# Designing a minibinder against GlpE

The target is the thiosulfate sulfurtransferase GlpE from Gammaproteobacteria: MLADDTQFKHINVEQVHSGLSDKKFVVVDIRDANAFGINHIPGAIHLTNDNVTDFLRDADFDAPTVVCCYHGISSQQAAQFLIGHDFSDVYSLDGGFEQWGNTYPSDVEQG

The starting design is a 67-residue minibinder: QSRREDLIYFVLFLMLQQELGDDGANILPRERPDIAKELREELSKHPPPASPEAIEKTVALFKKLMQ

Predicted starting complex, target first:
Amino acid sequence: MLADDTQFKHINVEQVHSGLSDKKFVVVDIRDANAFGINHIPGAIHLTNDNVTDFLRDADFDAPTVVCCYHGISSQQAAQFLIGHDFSDVYSLDGGFEQWGNTYPSDVEQG
Amino acid sequence: QSRREDLIYFVLFLMLQQELGDDGANILPRERPDIAKELREELSKHPPPASPEAIEKTVALFKKLMQ
């Protein structure tokens, strides 16, 4: 049974955290600029309407890519769009940054 | 669904996320607040995966807003 690469997958904060030191995942954060600046998953890329074209041009489409929103809902829409733009390994982060910040309050980055 | 319409939908979706994030930015054009409101409602109603029909309607609203 092979995974259907036309669908995004779900991932939880524990799975992403376990890969943090190895930089296993490209984390993409779609929250607003203020929320991102306050705290985000270390190394996360802030994806915005202003940089989405540059992001799609420069991305490694085969890299495991995790989309982070506030609560894990809107990141599913973003994950599906990345699948439609040739990304082959895309996850939506269940619980979003809210769950990350609650579970790993010390493993965050500012700015 | 064309790749261009998918990209437009994604850009609009990202704009909605930024507006919801309480940074106070009105990212969508202000000239037609009636159309902008309808666009926000369509984006909010249609979580992933969005049907081709939902994408088409959302893109049509955006194009109308930009006229």

The target site combines hydrophobic residues (I30, L47, V52, A78, F81) with polar ones such as D32, N49, S74 and D86. All structures and binding outcomes here are computed predictions, not measurements. Each variant is made from, and compared with, the best design so far, called the parent sequence.

## The first helix and a distant loop

Do R3N and F10M, made together in the binder's first helix, compromise binding? The starting design has no reliable placement on the target, so the original contacts are unknown.

Yes, predicted binding is compromised. The variant cannot be placed reliably either, and the effects of the two changes cannot be separated.

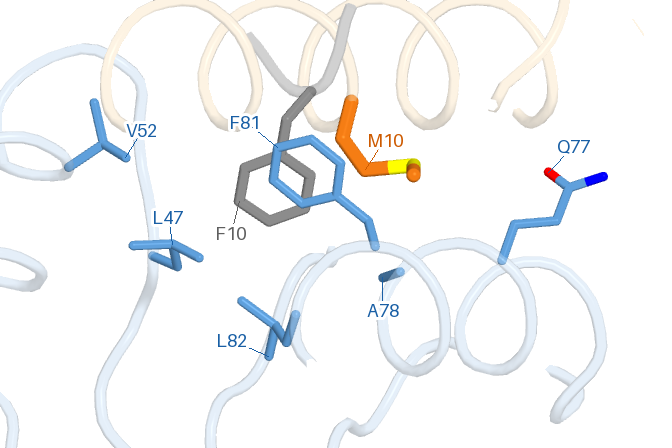
F10M with target L47, V52, Q77, A78, F81 and L82, showing the old side chain in gray, the new in orange and the target's residues in blue. In every panel, a dashed line is a polar contact in that particular model; the text goes by what most predictions agree on, which may be fewer bonds.

Does F13R, at another first-helix position with unknown contacts, weaken binding?

Yes, it is predicted to. The binder's placement remains uncertain, so contacts offer no explanation, though a charge may be unwelcome in place of a hydrophobic ring.

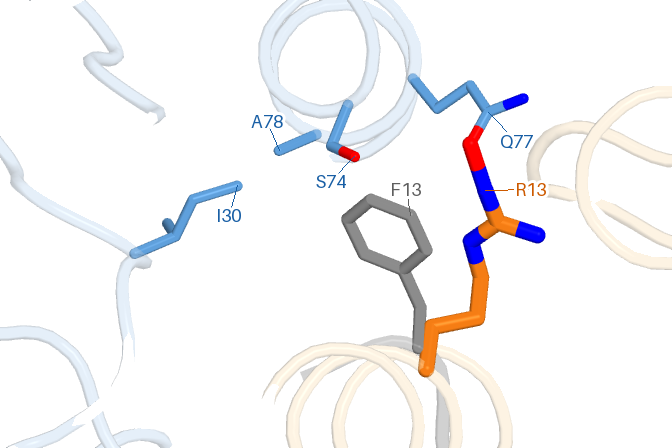
F13R with target I30, S74, Q77 and A78.

Is P48D, which replaces a binder loop proline whose contacts are also unknown, likely to hurt the interaction?

No, it is predicted to help greatly, and D48 enters the parent sequence. The binder now takes a well-defined position, although its D48 only grazes target T53. So faint a contact hardly explains the gain, which may come from a freer loop backbone or the added negative charge.

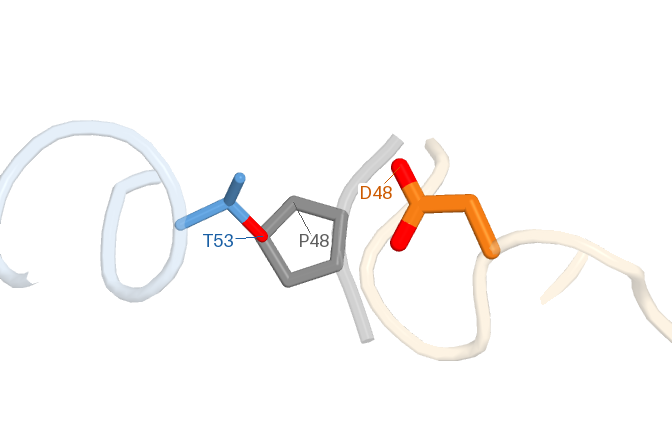
P48D with target T53, the old binder overlaid on the new pose.

## The hydrophobic center

Is binding enhanced by F13A, which removes a binder ring resting against target I30, S74 and Q77?

No, predicted binding is greatly diminished. Binder A13 only brushes target Q77. Contacts shift elsewhere too: binder L7 gains target F81, while binder Q18 loses its hydrogen bond to the backbone of target A33. Alanine is probably too small to fill the space.

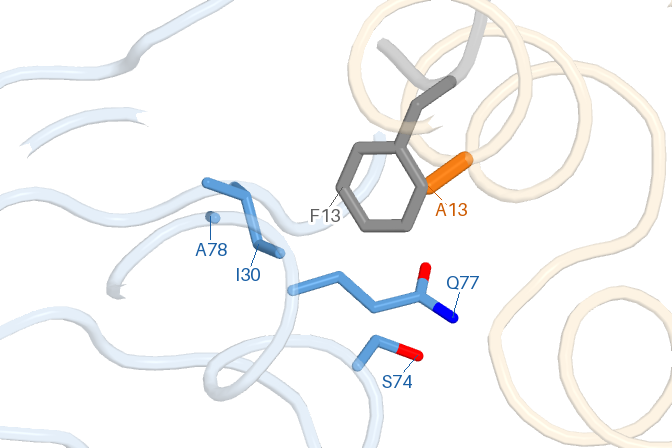
F13A with target I30, S74, Q77 and A78.

Does F13M compromise binding by replacing that same ring, on target I30, S74 and Q77, with a flexible chain?

It doesn't; it strengthens predicted binding, and M13 is kept. Binder M13 settles against target A78. Binder L7, V11 and Q17 gain contacts, while L14 and Q18 lose some. Taken with the arginine and alanine variants, this suggests that the position suits a sizeable, uncharged side chain, ideally one that can mold itself to the surface.

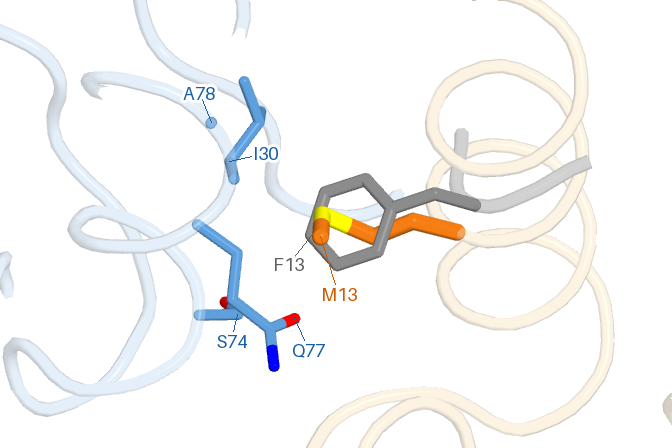
F13M with target I30, S74, Q77 and A78.

Binder F10 nestles among target L47, V52, A78 and F81. Does F10L weaken binding?

Yes, in the prediction it does. Leucine keeps only target F81, and binder R3 loses its hydrogen bond to the backbone of target G84. The larger ring seems to span this hydrophobic patch better.

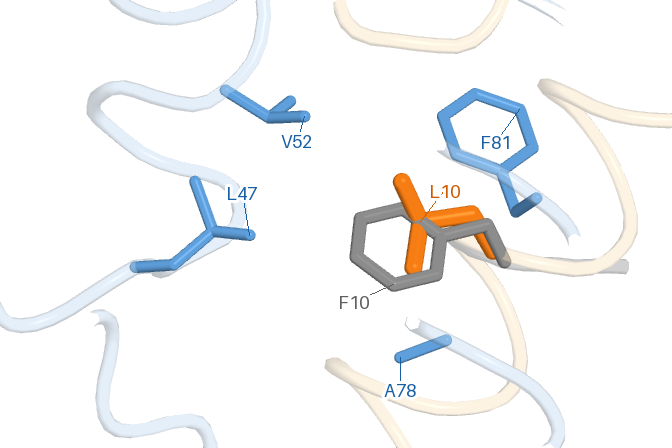
F10L with target L47, V52, A78 and F81.

## Around target N49 and Y70

Binder D6 lies against target F81, while binder V11 touches target N49 and hydrogen-bonds to it through the backbone. Are D6Y and V11K together likely to hurt the interaction?

Yes, they are predicted to hurt it badly. The binder no longer has a dependable placement. Either larger side chain could crowd the interface, but this variant alone cannot say which does.

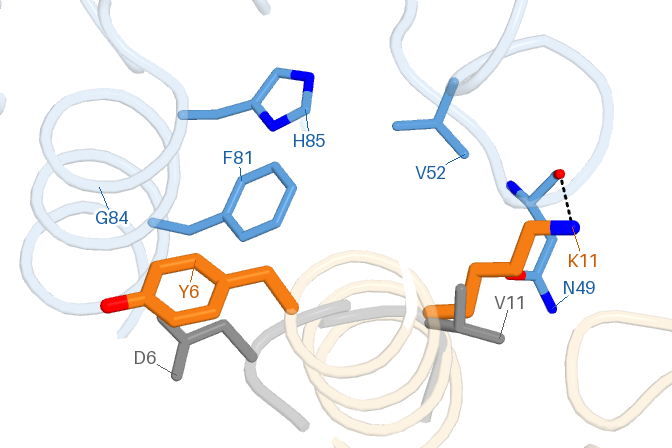
V11K and D6Y with target N49, V52, F81, G84 and H85.

Binder Q17 rests on target Y70 and hydrogen-bonds to target S74, and I55, in the binder's third helix, touches target N49. Is binding enhanced by Q17F with I55T?

No, predicted binding is diminished. Binder F17 meets target I30, Y70 and S74 without the hydrogen bond, and binder T55 only skims target N49 and D50. Binder R3 and V11 also lose hydrogen bonds, which new contacts from binder L14 and Q18 apparently do not offset. Either change could contribute.

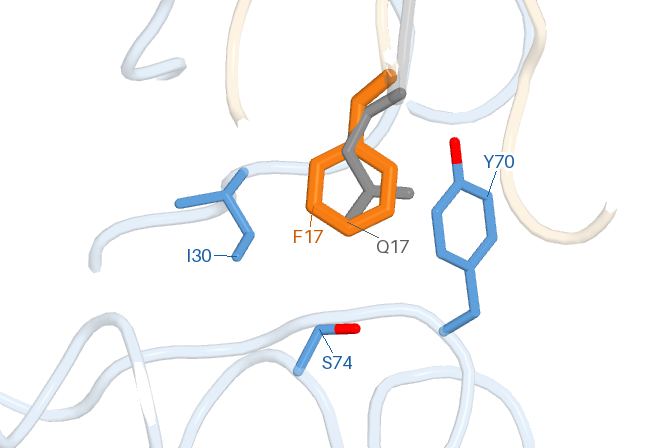
Q17F with target I30, Y70 and S74.

Does G21Y compromise binding, given that this binder loop glycine scarcely reaches target D32 and Y70?

Yes, predicted binding is severely compromised, and no reliable pose remains. There may be no room for a ring, or the loop may need a backbone shape that glycine adopts most easily.

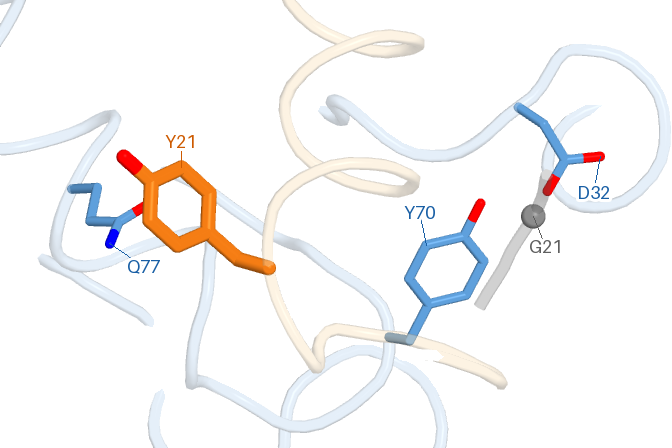
G21Y overlaid on the parent's pose, with target D32, Y70 and Q77.

Does V11K alone, replacing the binder valine that sits against target N49, weaken binding?

Yes, predicted binding falls sharply. Binder K11 touches target N49 and V52, but binder L14 and I55 both lose their packing against N49, even as other contacts form. The long, charged chain probably displaces its neighbors. This change could account for the loss seen alongside D6Y, whose own effect remains unknown.

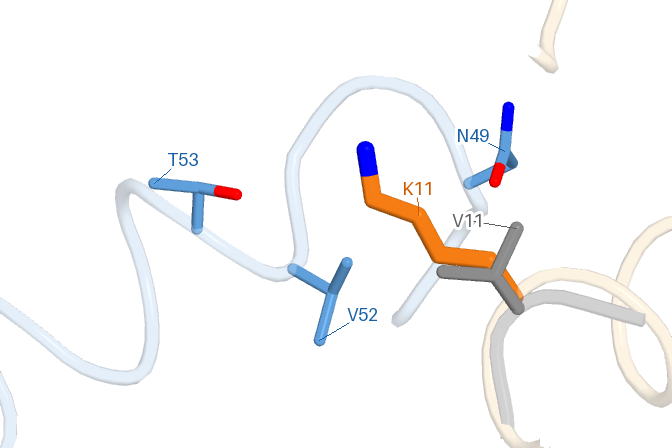
V11K with target N49, V52 and T53.

Is G21F, at the binder glycine just within reach of target D32 and Y70, likely to hurt the interaction?

Yes, it is expected to hurt a great deal, and the binder's placement again becomes uncertain. Since phenylalanine behaves like tyrosine, the likely cause is bulk or the loss of glycine's flexibility, rather than tyrosine's hydroxyl.

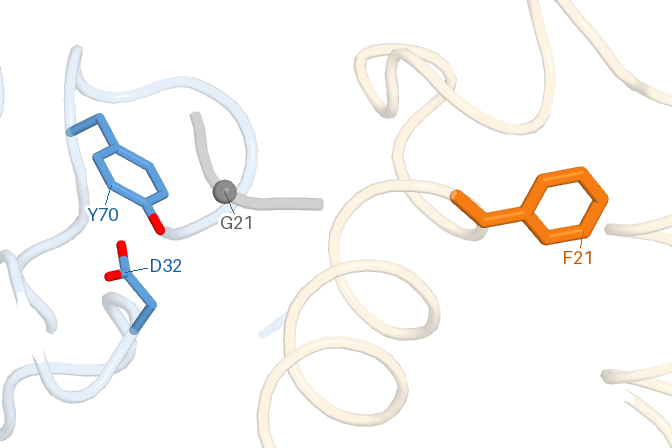
G21F overlaid on the parent's pose, with target D32 and Y70.

## Along the first helix

Binder R3 forms a salt bridge with target D86, lies against target H85 and hydrogen-bonds to the backbone of target G84. Is binding enhanced by R3E?

No, predicted binding is much diminished. Binder E3 makes only glancing contact with target G84 and H85. Glutamate cannot donate the hydrogen bond, and target D86 probably repels it. The earlier variant containing R3N also lacks this positive charge.

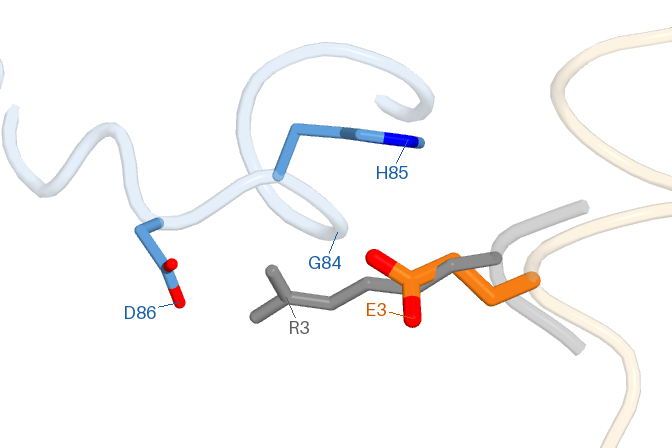
R3E with target G84, H85 and D86.

Does Q17F on its own compromise binding, replacing the binder glutamine that touches target Y70 and hydrogen-bonds to target S74?

Yes, predicted binding is heavily compromised. The ring again meets target I30, Y70 and S74, and binder N26 takes over hydrogen bonding to S74. These contacts do not explain the loss, though a broad, rigid ring may fit awkwardly. Nor is it clear why the loss is milder with I55T.

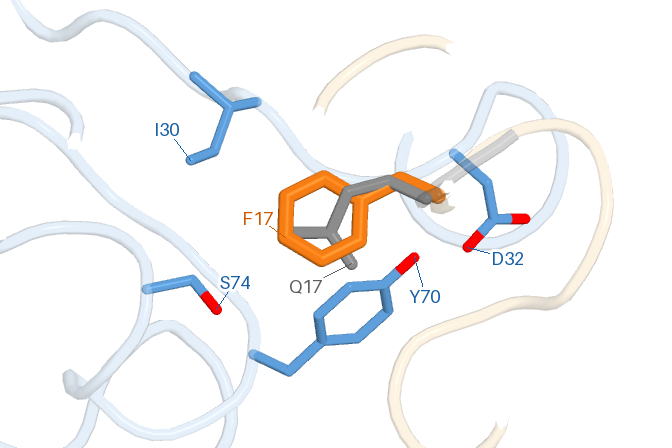
Q17F with target I30, D32, Y70 and S74.

Binder L14 fits against target I30, T48 and N49. Does L14S weaken binding?

Yes, by a large predicted margin. Serine keeps target T48 and N49 and hydrogen-bonds to the N49 backbone, but no longer reaches I30. Binder D6, V11 and Q17 lose contacts, while binder Y9 and F10 gain some. The new hydrogen bond seems a poor trade for leucine's hydrophobic bulk.

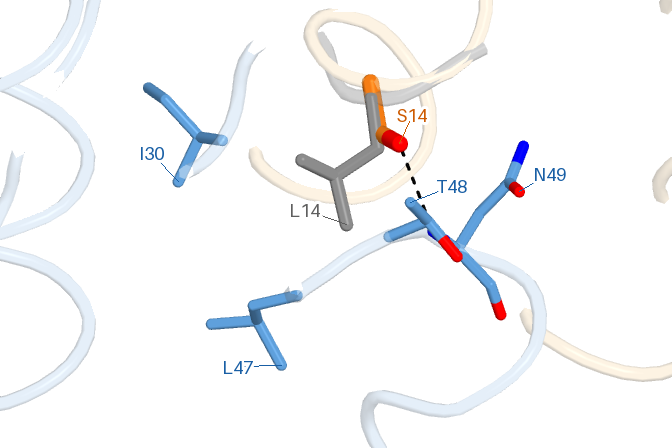
L14S with target I30, L47, T48 and N49.

Is L7I likely to hurt the interaction, given that binder L7 leans on target F81?

Yes, it is predicted to hurt severely. Isoleucine still touches target F81, and binder L14, D23 and N26 gain contacts, so the contacts leave the result unexplained. Branching next to the backbone may alter how the helix sits.

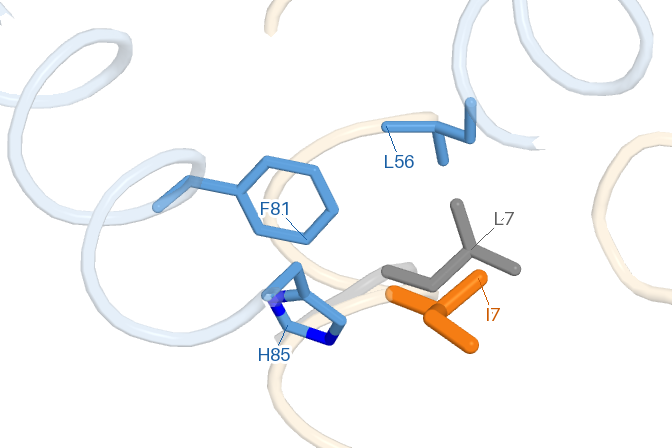
L7I with target L56, F81 and H85.

Binder Y9 has no lasting contact with the target, while binder Q17 engages target Y70 and S74. Is binding enhanced by Y9D with Q17I?

Yes, predicted binding is enhanced, and both changes are kept. Binder D9 likewise makes no consistent contact. Binder I17 tucks against target I30, R31, D32 and Y70, and binder N26 hydrogen-bonds to target S74. A compact hydrophobic side chain may fit here better than glutamine or a ring, but neither change is tested alone, so the credit cannot be assigned.

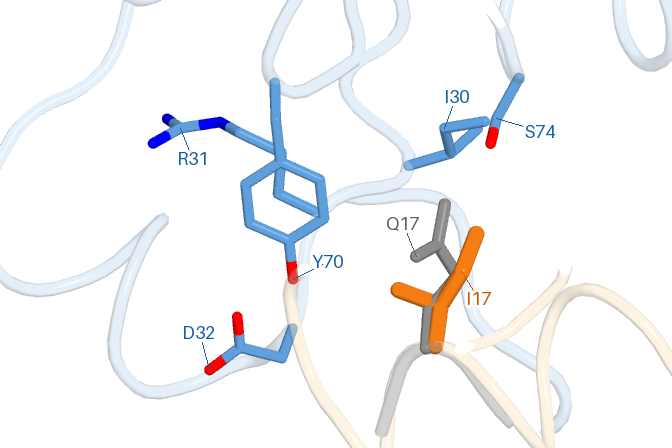
Q17I with target I30, R31, D32, Y70 and S74.

## The whole interface

The best design overall carries Y9D, F13M, Q17I and P48D: QSRREDLIDFVLMLMLIQELGDDGANILPRERPDIAKELREELSKHPDPASPEAIEKTVALFKKLMQ

It is predicted to bind far better than the starting design, with a well-defined interface.

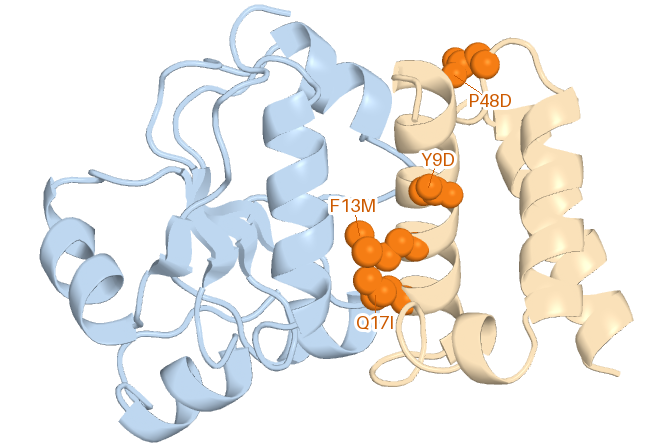
The final complex, with the target in pale blue, the binder in pale orange and the side chains that differ from the start as orange spheres.

What does GlpE want from a binder? The predictions favor an interface carried by the binder's first helix, with a closely fitted hydrophobic face: leucine at 7 against target F81, phenylalanine at 10 across target L47, V52, A78 and F81, methionine at 13 on target A78, and leucine at 14 reaching target I30. They also favor a compact valine at 11 beside target N49 and, at least when paired with binder D9, isoleucine at 17 against target Y70.

Around that face, the predictions favor arginine at binder position 3 to pair with target D86, glycine at 21, and aspartate over proline at 48. They argue against a negative charge at 3, isoleucine at 7, long charged side chains at 11 or 13, a smaller side chain at 10 or 14, alanine at 13, and aromatic rings at 17 or 21.